Scientist: The target is propanediol dehydratase from Enterococcus: MELELNVRPVVLIYHDNRSSTEDIQFVLYGMEEEKIPYSLEQKNFSTATEAAYVAANTSSLNVGIGYVNNEVVLHYKNLAPETPYQSIQRVVTCPPLILKNFGGNAARLVKGVPFKSIDPMEVKA

The starting binder is a nanobody, numbered sequentially along its chain: DVQLVESGGGLVHPGGSLRLSCAASGRTSSILAMGWFRQAPGKDREFVAAIGLLIGRTYYADSVQGRFTISRDNDKNSVYLQMNSLKPEDTAVYYCAAQLIFSPDFREEDIAYWGRGTQVTVSS

Predicted starting complex, target first:
């Protein structure tokens, strides 16, 4: 991705034209809380996994997020394309704290620190 | 390209208020955050306030926290800075700024577009 010559490395997020970025606002909050910069781009993919994989391989931070068909996926450059780190189905009805932890995990992947749980049974919100 | 046009600057006595506006035009759909920096004579330009255009979270420099309020109107591609309880040290040229990425530390080097600036003068 080339926004400008002086633009810093970011986590890249692809979303398709049918997916509102407001649906993932708590994912964005999670990254902001962990202080990792991000960029959003509308780009059409058939699956969230494919979007996330391409985003990870485009990002100079090697971390990508895809939001397609009510699914959000966290991927990393060196993973096999079909085996992302994390996914959340049914994003529009997902509890905000789960989405926030997911976004925080994108940032934590950049930092190399442990993930927060996205298991609803472990997260008390 | 994006153009940023500030308005609302002026002269006010201490304790007064001003409201700055910044209208963005051109290729505005790529902007993820907008905000304000200021530069007093003989000083480096410093961050004042910013707002994310997707989620609306606001950010303030410590020196203005509680006195200034940033807001947005996405339909008009505009952001506003309400400045209350103004002090002589708020005197500066205020610049509108836009980011094409979202960087929560609001470093000057991450700003893609700048406005021309509007003068704010606080004096008795």
């Amino acid at each position: 991705m080339e926004l400008e010559l002086n633009v810093r490395p970011v986590v890249l997020i692809y979303h398709d034209n049918r997916s509102s970025t407001e649906d993932i606002q708590f994912v964005l909050y999670g990254m902001e809380e962990e202080k990792i910069p991000y960029s959003l781009e509308q780009k059409n993919f058939s699956t969230a996994t494919e979007a996330a994989y391409v985003a990870a391989n485009t990002s100079s931070l090697n971390v990508g997020i895809g939001y397609v068909n009510n699914e959000v996926v966290l991927h990393y450059k060196n993973l096999a394309p079909e085996t992302p780190y994390q996914s959340i189905q049914r994003v529009v009805t997902c509890p905000p704290l789960i989405l926030k932890n997911f976004g925080g995990n994108a940032a934590r992947l950049v930092k190399g620190v442990p993930f927060k749980s996205i298991d609803p049974m472990e997260v008390k919100a | 390209d994006v153009q940023l046009v500030e308005s609302g600057g002026g002269l006010v006595h201490p304790g007064g208020s001003l409201r700055l506006s910044c209208a963005a035009s051109g290729r505005t759909s790529s902007i993820l955050a907008m905000g304000w920096f200021r530069q007093a004579p003989g000083k480096d330009r410093e961050f004042v306030a910013a707002i994310g255009l997707l989620i609306g979270r606001t950010y303030y420099a410590d020196s203005v926290q509680g006195r200034f309020t940033i807001s947005r109107d996405n339909d008009k591609n505009s952001v506003y800075l309400q400045m209350n309880s103004l002090k002589p040290e708020d005197t500066a040229v205020y610049y509108c700024a836009a980011q094409l990425i979202f960087s929560p530390d609001f470093r000057e080097e991450d700003i893609a577009y700048w406005g021309r600036g509007t003068q704010v003068t606080v004096s008795s």

Colleague: All structures and binding effects here are predicted by computation, not measured.

Scientist: What happens with L100G and R107H, both in the binder's CDR3 loop?

Colleague: The pair is expected to reduce affinity. In the parent, L100 grazes target L3 and S39, while R107 rests against target R8 despite their shared positive charge. Histidine could ease that repulsion and glycine could loosen the loop, but this candidate cannot be placed reliably on the target, so the cause stays open.

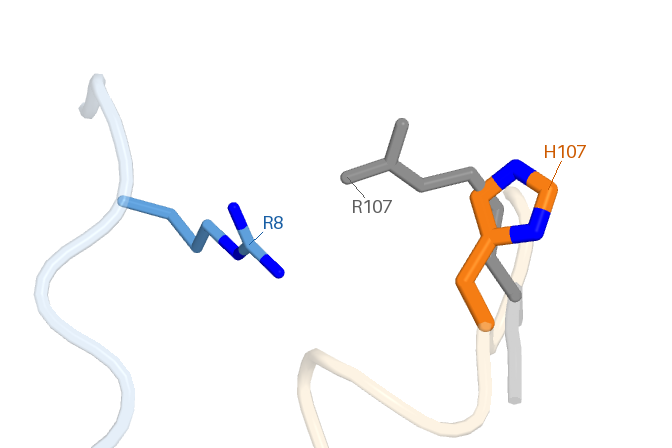
R107H beside target R8, with the old side chain gray, the new one orange and the target's residues blue. In every panel, a dashed line is a polar contact in that particular model; the text follows the consensus of the predictions, so the two can differ.

Scientist: Back on the starting design, what about I55V in CDR2?

Colleague: Predicted binding is improved, and this candidate becomes the parent. Isoleucine lies against the target's helical residues Q25, L28 and Y29. Valine, one carbon smaller, contacts L28, Y29 and E32, suggesting that a compact branched side chain fits this surface better. Elsewhere, binder R107 stops pressing against target R8.

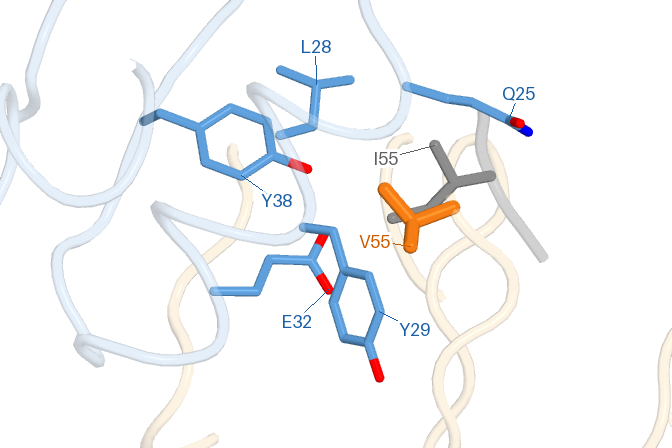
I55V with target Q25, L28, Y29, E32 and Y38.

Scientist: And adding I31L in CDR1 with F102W in CDR3?

Colleague: That is expected to enhance affinity greatly, and both carry forward. Tryptophan keeps phenylalanine's contacts with target E32 and Y38, including the backbone hydrogen bond to Y38, and its larger ring also reaches P37. Binder L32 gains contact with target S39, although hydrogen bonds from binder Y59 to target E32 and binder S103 to target R8 disappear. Position 31 has no lasting contact either way, so tryptophan is the likelier contributor, though its effect is not isolated.

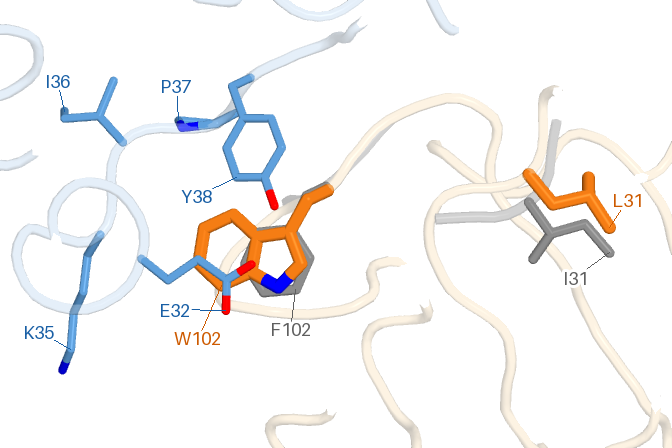
F102W and I31L with target E32, P37 and Y38.

Scientist: How does G52S in CDR2 fare with P104A in CDR3?

Colleague: Predicted binding is reduced, so neither is kept. Serine gives target E32 a hydrogen bond that glycine lacks, and binder W102 gains contact with target I36. However, proline touches both target K35 and P37, whereas alanine reaches only K35. Losing the ring's contact and rigidity may outweigh the gains.

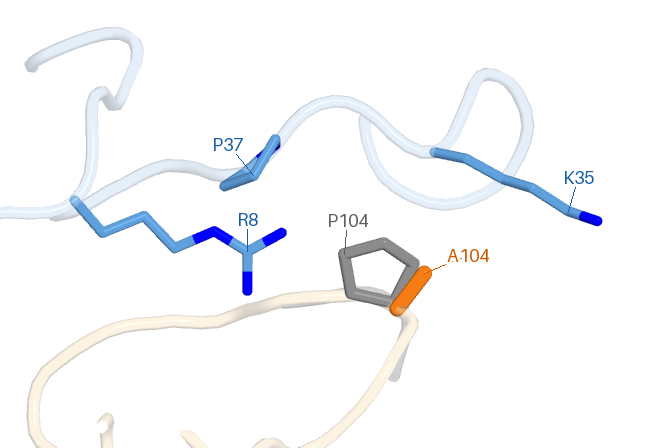
P104A with target R8, K35 and P37.

Scientist: Suppose G52S comes with I111V in CDR3 instead?

Colleague: This combination is predicted to be helpful and becomes the parent. S52 again hydrogen-bonds to target E32, now joined by binder Y59 and W102, so three donors surround the carboxylate. W102 also reaches target I36. Neither residue at 111 steadily touches the target. The network plausibly explains the gain and casts suspicion on P104A in the previous candidate, though an indirect effect of V111 remains possible.

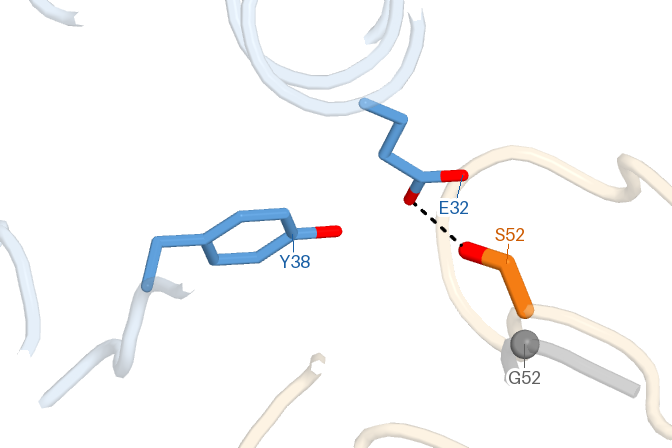
G52S with target E32 and Y38.

Scientist: What does D105L in CDR3 do alone?

Colleague: It is expected to reduce affinity. Aspartate forms a salt bridge with target R8, while uncharged leucine finds no stable partner. Binder S103 also loses contact with R8. The negative charge appears useful here, and the parent keeps it.

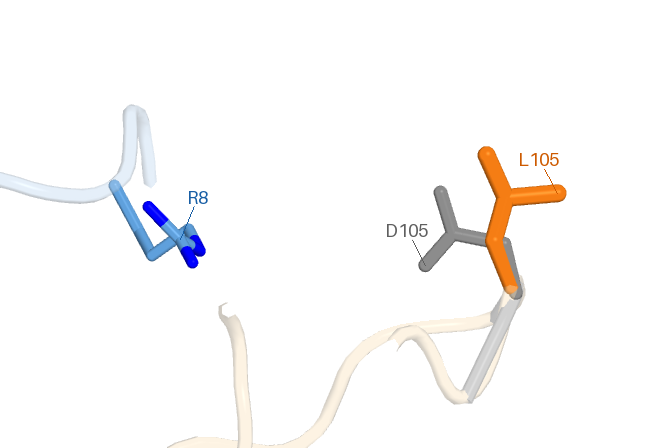
D105L with target R8.

Scientist: How about L54R in CDR2 with D110N in CDR3?

Colleague: Together they are predicted to be harmful. Arginine retains leucine's contact with target L28 and adds a backbone hydrogen bond to Q25. Asparagine, however, only brushes target R8, where aspartate makes a salt bridge, and binder D105 loses its bridge too. Binder R107 no longer crowds R8 with a like charge, but that relief seems insufficient to offset the lost attraction.

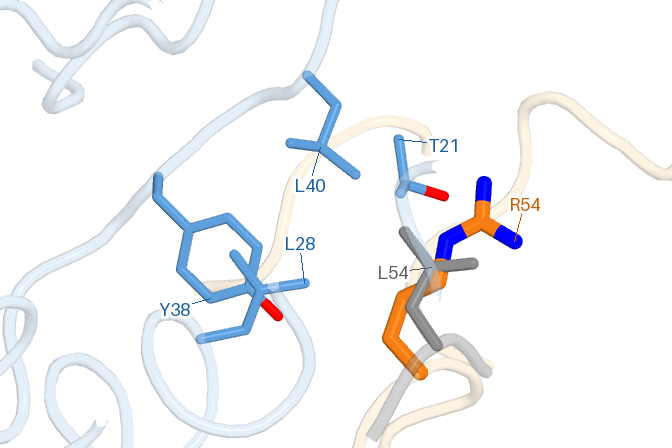
L54R with target T21, L28, Y38 and L40.

Scientist: What if the mutations are L32V in CDR1 and I101V in CDR3?

Colleague: Predicted binding falls. Binder L32 sits against the target's strand residues Y38 and S39, while the shorter valine merely skims Y38 and L40. V101 preserves isoleucine's contacts with target R8 and V10, and target P37 trades binder W102 for S103. Lost reach at position 32 is a reasonable explanation, but both side chains shrink together.

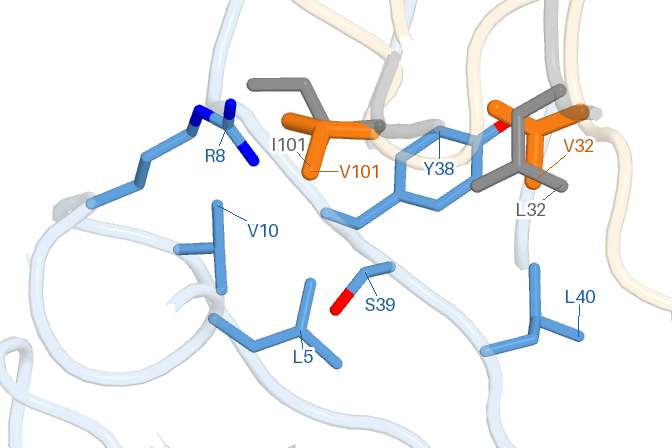
I101V and L32V with target R8, V10, Y38, S39 and L40.

Scientist: And L32A with D105E?

Colleague: A large drop in affinity is expected. Alanine gives up the contacts with target Y38 and S39, and glutamate fails to reproduce aspartate's salt bridge with target R8. Binder W102 also loses target P37, and S103 loses R8. Either mutation could be responsible, but since glutamate keeps the charge, the bridge seems to depend on side-chain length too.

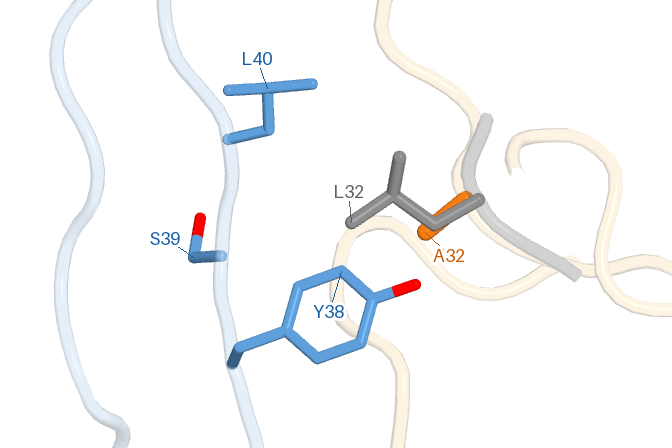
L32A with target Y38, S39 and L40.

Scientist: What comes of V55E together with P104T?

Colleague: Predicted binding is sharply reduced. The parent's V55 nestles against target L28, Y29 and E32 and makes a backbone hydrogen bond to Q25. Glutamate replaces all this with a negative charge near E32, which loses its hydrogen bonds from binder S52 and Y59. Repulsion probably disturbs that network. Threonine, like alanine at 104, keeps target K35 but loses P37, which may add to the cost.

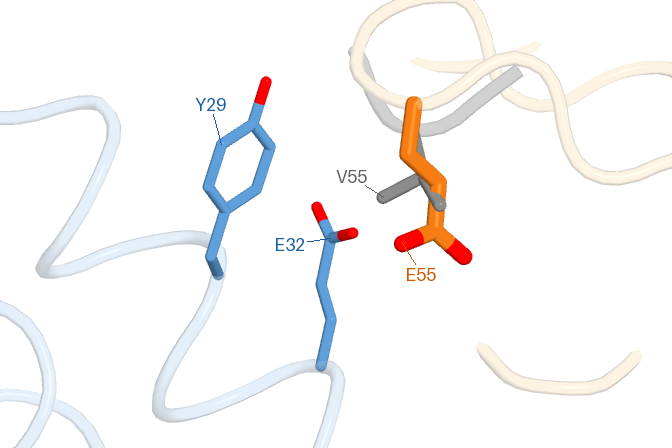
V55E with target Y29 and E32, the old binder superimposed on the new pose.

Scientist: How do S52A and V55L behave together in CDR2?

Colleague: They are expected to reduce affinity. Alanine has no hydroxyl to donate to target E32, and binder Y59 loses its bond there too. Leucine covers target Q25, L28, Y29 and E32 but lacks valine's backbone hydrogen bond, while binder L54 and R57 lose target L28 and Y29, respectively. The missing donor, the extra bulk or both may unsettle the loop.

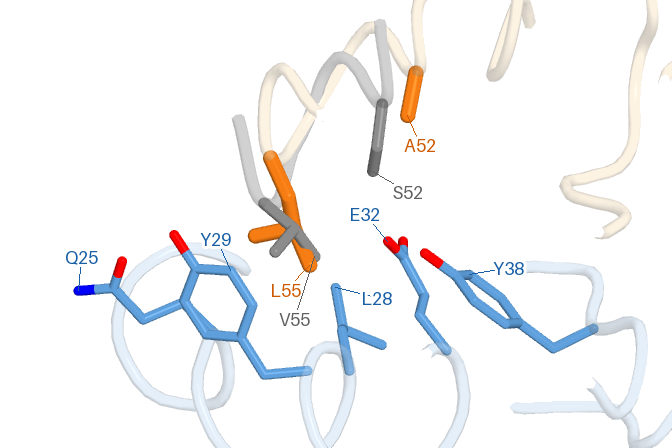
V55L and S52A with target Q25, L28, Y29 and E32.

Scientist: What about R57Y by itself, also in CDR2?

Colleague: It is predicted to be harmful. Tyrosine keeps arginine's contact with target Y29 and adds E32, and binder S103 gains target P37, so the contacts do not explain the result. Perhaps arginine's positive charge suits the neighborhood of target E32 and E33, although no salt bridge appears.

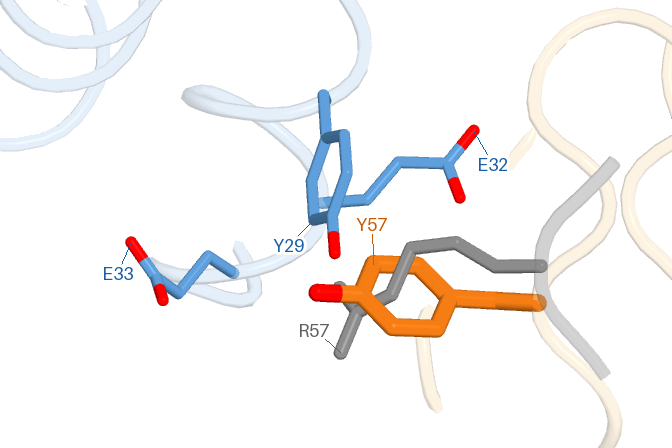
R57Y with target Y29, E32 and E33.

Scientist: Suppose L32A is paired with S103R in CDR3?

Colleague: That candidate is expected to bind much more weakly. Alanine again loses the target strand. Serine simply touches target R8, whereas arginine also reaches P37 and hydrogen-bonds to the backbone of R8 and P9. Yet it brings a positive charge beside R8, and binder I101 loses target R8 and V10. The new bonds apparently cannot repay the repulsion and lost packing.

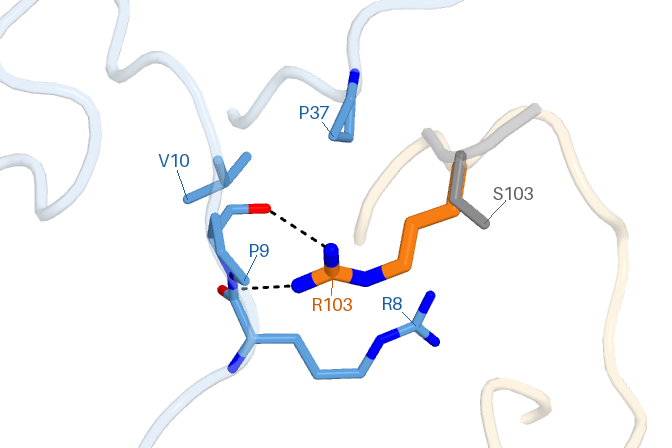
S103R with target R8, P9, V10 and P37.

Scientist: What is the prediction for V55S with R57F?

Colleague: Predicted binding is greatly reduced. Serine touches target Y29 and hydrogen-bonds to E32, but gives up valine's hold on L28 and Q25. Phenylalanine only grazes target Y29 and E32, where arginine rests against Y29. Binder Y59 and W102 also stop donating to E32, so the new polar contact seems a poor trade for the parent's arrangement.

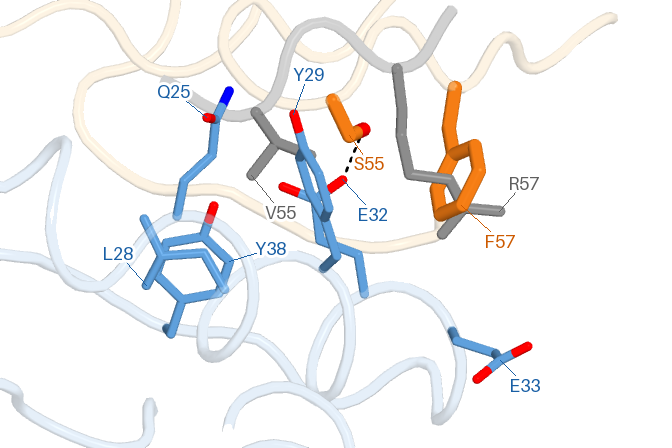
V55S and R57F with target Q25, L28, Y29 and E32.

Scientist: And S52A with V55K?

Colleague: These are predicted to be very harmful. Lysine touches and hydrogen-bonds to target Q25 but leaves L28, Y29 and E32. Binder positions 52 and 59 lose their bonds to E32, and L54 and R57 lose their helix contacts. With S52A in both candidates, lysine fares worse than leucine, which suggests that position 55 needs nonpolar coverage.

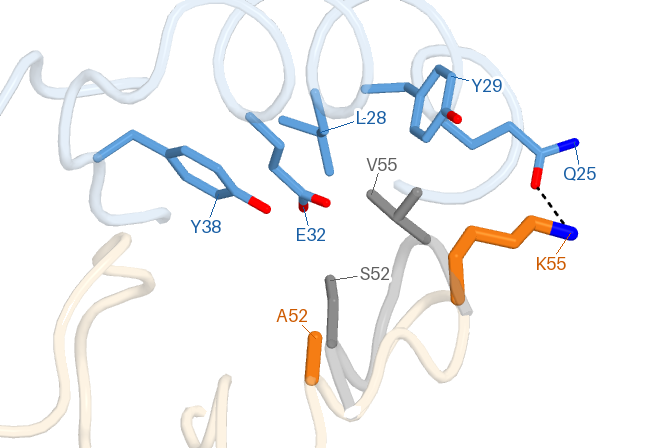
V55K and S52A with target Q25, L28, Y29 and E32.

Scientist: What if V55L comes with W102F?

Colleague: Affinity is expected to fall substantially. Leucine again covers the helix without valine's backbone hydrogen bond. Phenylalanine keeps the backbone pairing with target Y38 and still touches E32 and Y38, but it loses K35, I36 and P37 and has no ring NH to donate to E32. This supports a role for tryptophan, though leucine may share the cost.

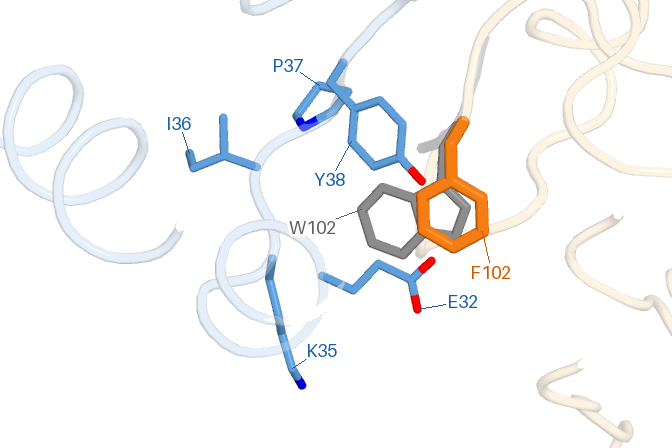
W102F with target E32, K35, I36, P37 and Y38.

Scientist: How does the CDR3 pair W102N and P104F fare?

Colleague: Predicted binding is much weaker. Of tryptophan's partners, asparagine retains only target Y38, including the backbone bond. Phenylalanine at 104 touches target K35 but misses P37, and binder L32 loses target Y38. Backbone pairing seems insufficient without the surrounding side-chain fit.

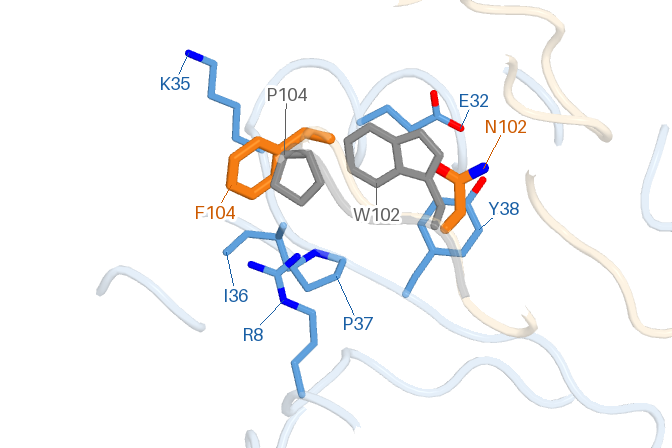
W102N and P104F with target E32, K35, I36, P37 and Y38.

Scientist: What about L54Y in CDR2 with I101L in CDR3?

Colleague: The pair is expected to reduce affinity, so the parent stays. Tyrosine exchanges leucine's contact with target L28 for L40 and a backbone hydrogen bond to Q25. L101 touches target R8 and V10 as isoleucine does, and binder S103 gains a hydrogen bond to R8 and contact with P37. Losing L28 may matter, but the contacts give no clear cause.

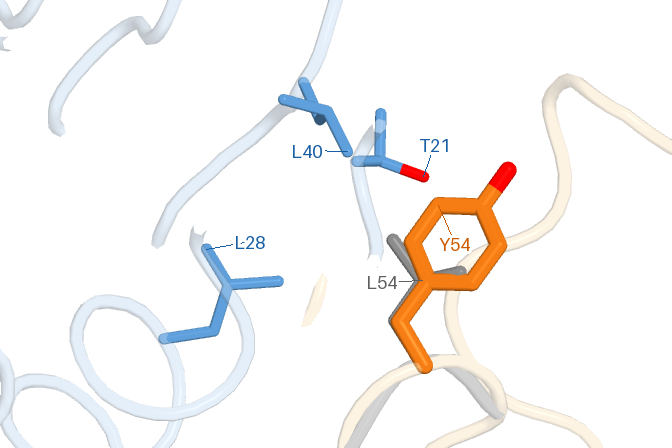
L54Y with target T21, L28 and L40.

Scientist: Which design is best overall?

Colleague: The one carrying I31L, G52S, I55V, F102W and I111V, which has a confidently modelled interface and far better predicted binding than the start: DVQLVESGGGLVHPGGSLRLSCAASGRTSSLLAMGWFRQAPGKDREFVAAISLLVGRTYYADSVQGRFTISRDNDKNSVYLQMNSLKPEDTAVYYCAAQLIWSPDFREEDVAYWGRGTQVTVSS

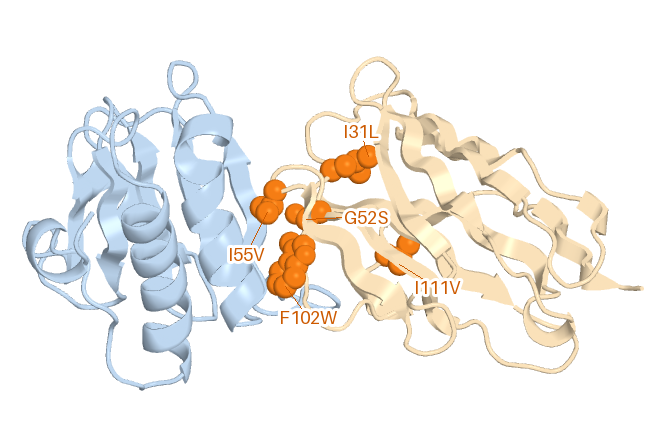
The final complex, with the target pale blue, the binder pale orange and side chains that differ from the start as orange spheres.

Scientist: So what does this target want from a binder?

Colleague: The predictions favor tryptophan at binder position 102, pairing with the backbone of target Y38, covering K35 through P37 and joining binder S52 and Y59 in donating to target E32. Against the target helix, they favor compact, nonpolar valine at 55, flanked by L54 and R57. Binder L32 supplies the reach to the target strand, I101 covers target R8 and V10, and P104 fits target K35 and P37. Aspartates at 105 and 110 complement target R8.

They argue against charged or small polar residues at binder position 55, shorter side chains at 32, smaller ones at 102, replacing proline at 104, and removing acids or adding positive charge near target R8. Most of these lessons rest on paired mutations and remain inferences. Repeatedly, though, a new hydrogen bond fails to improve predicted binding when existing packing or salt bridges are lost with it.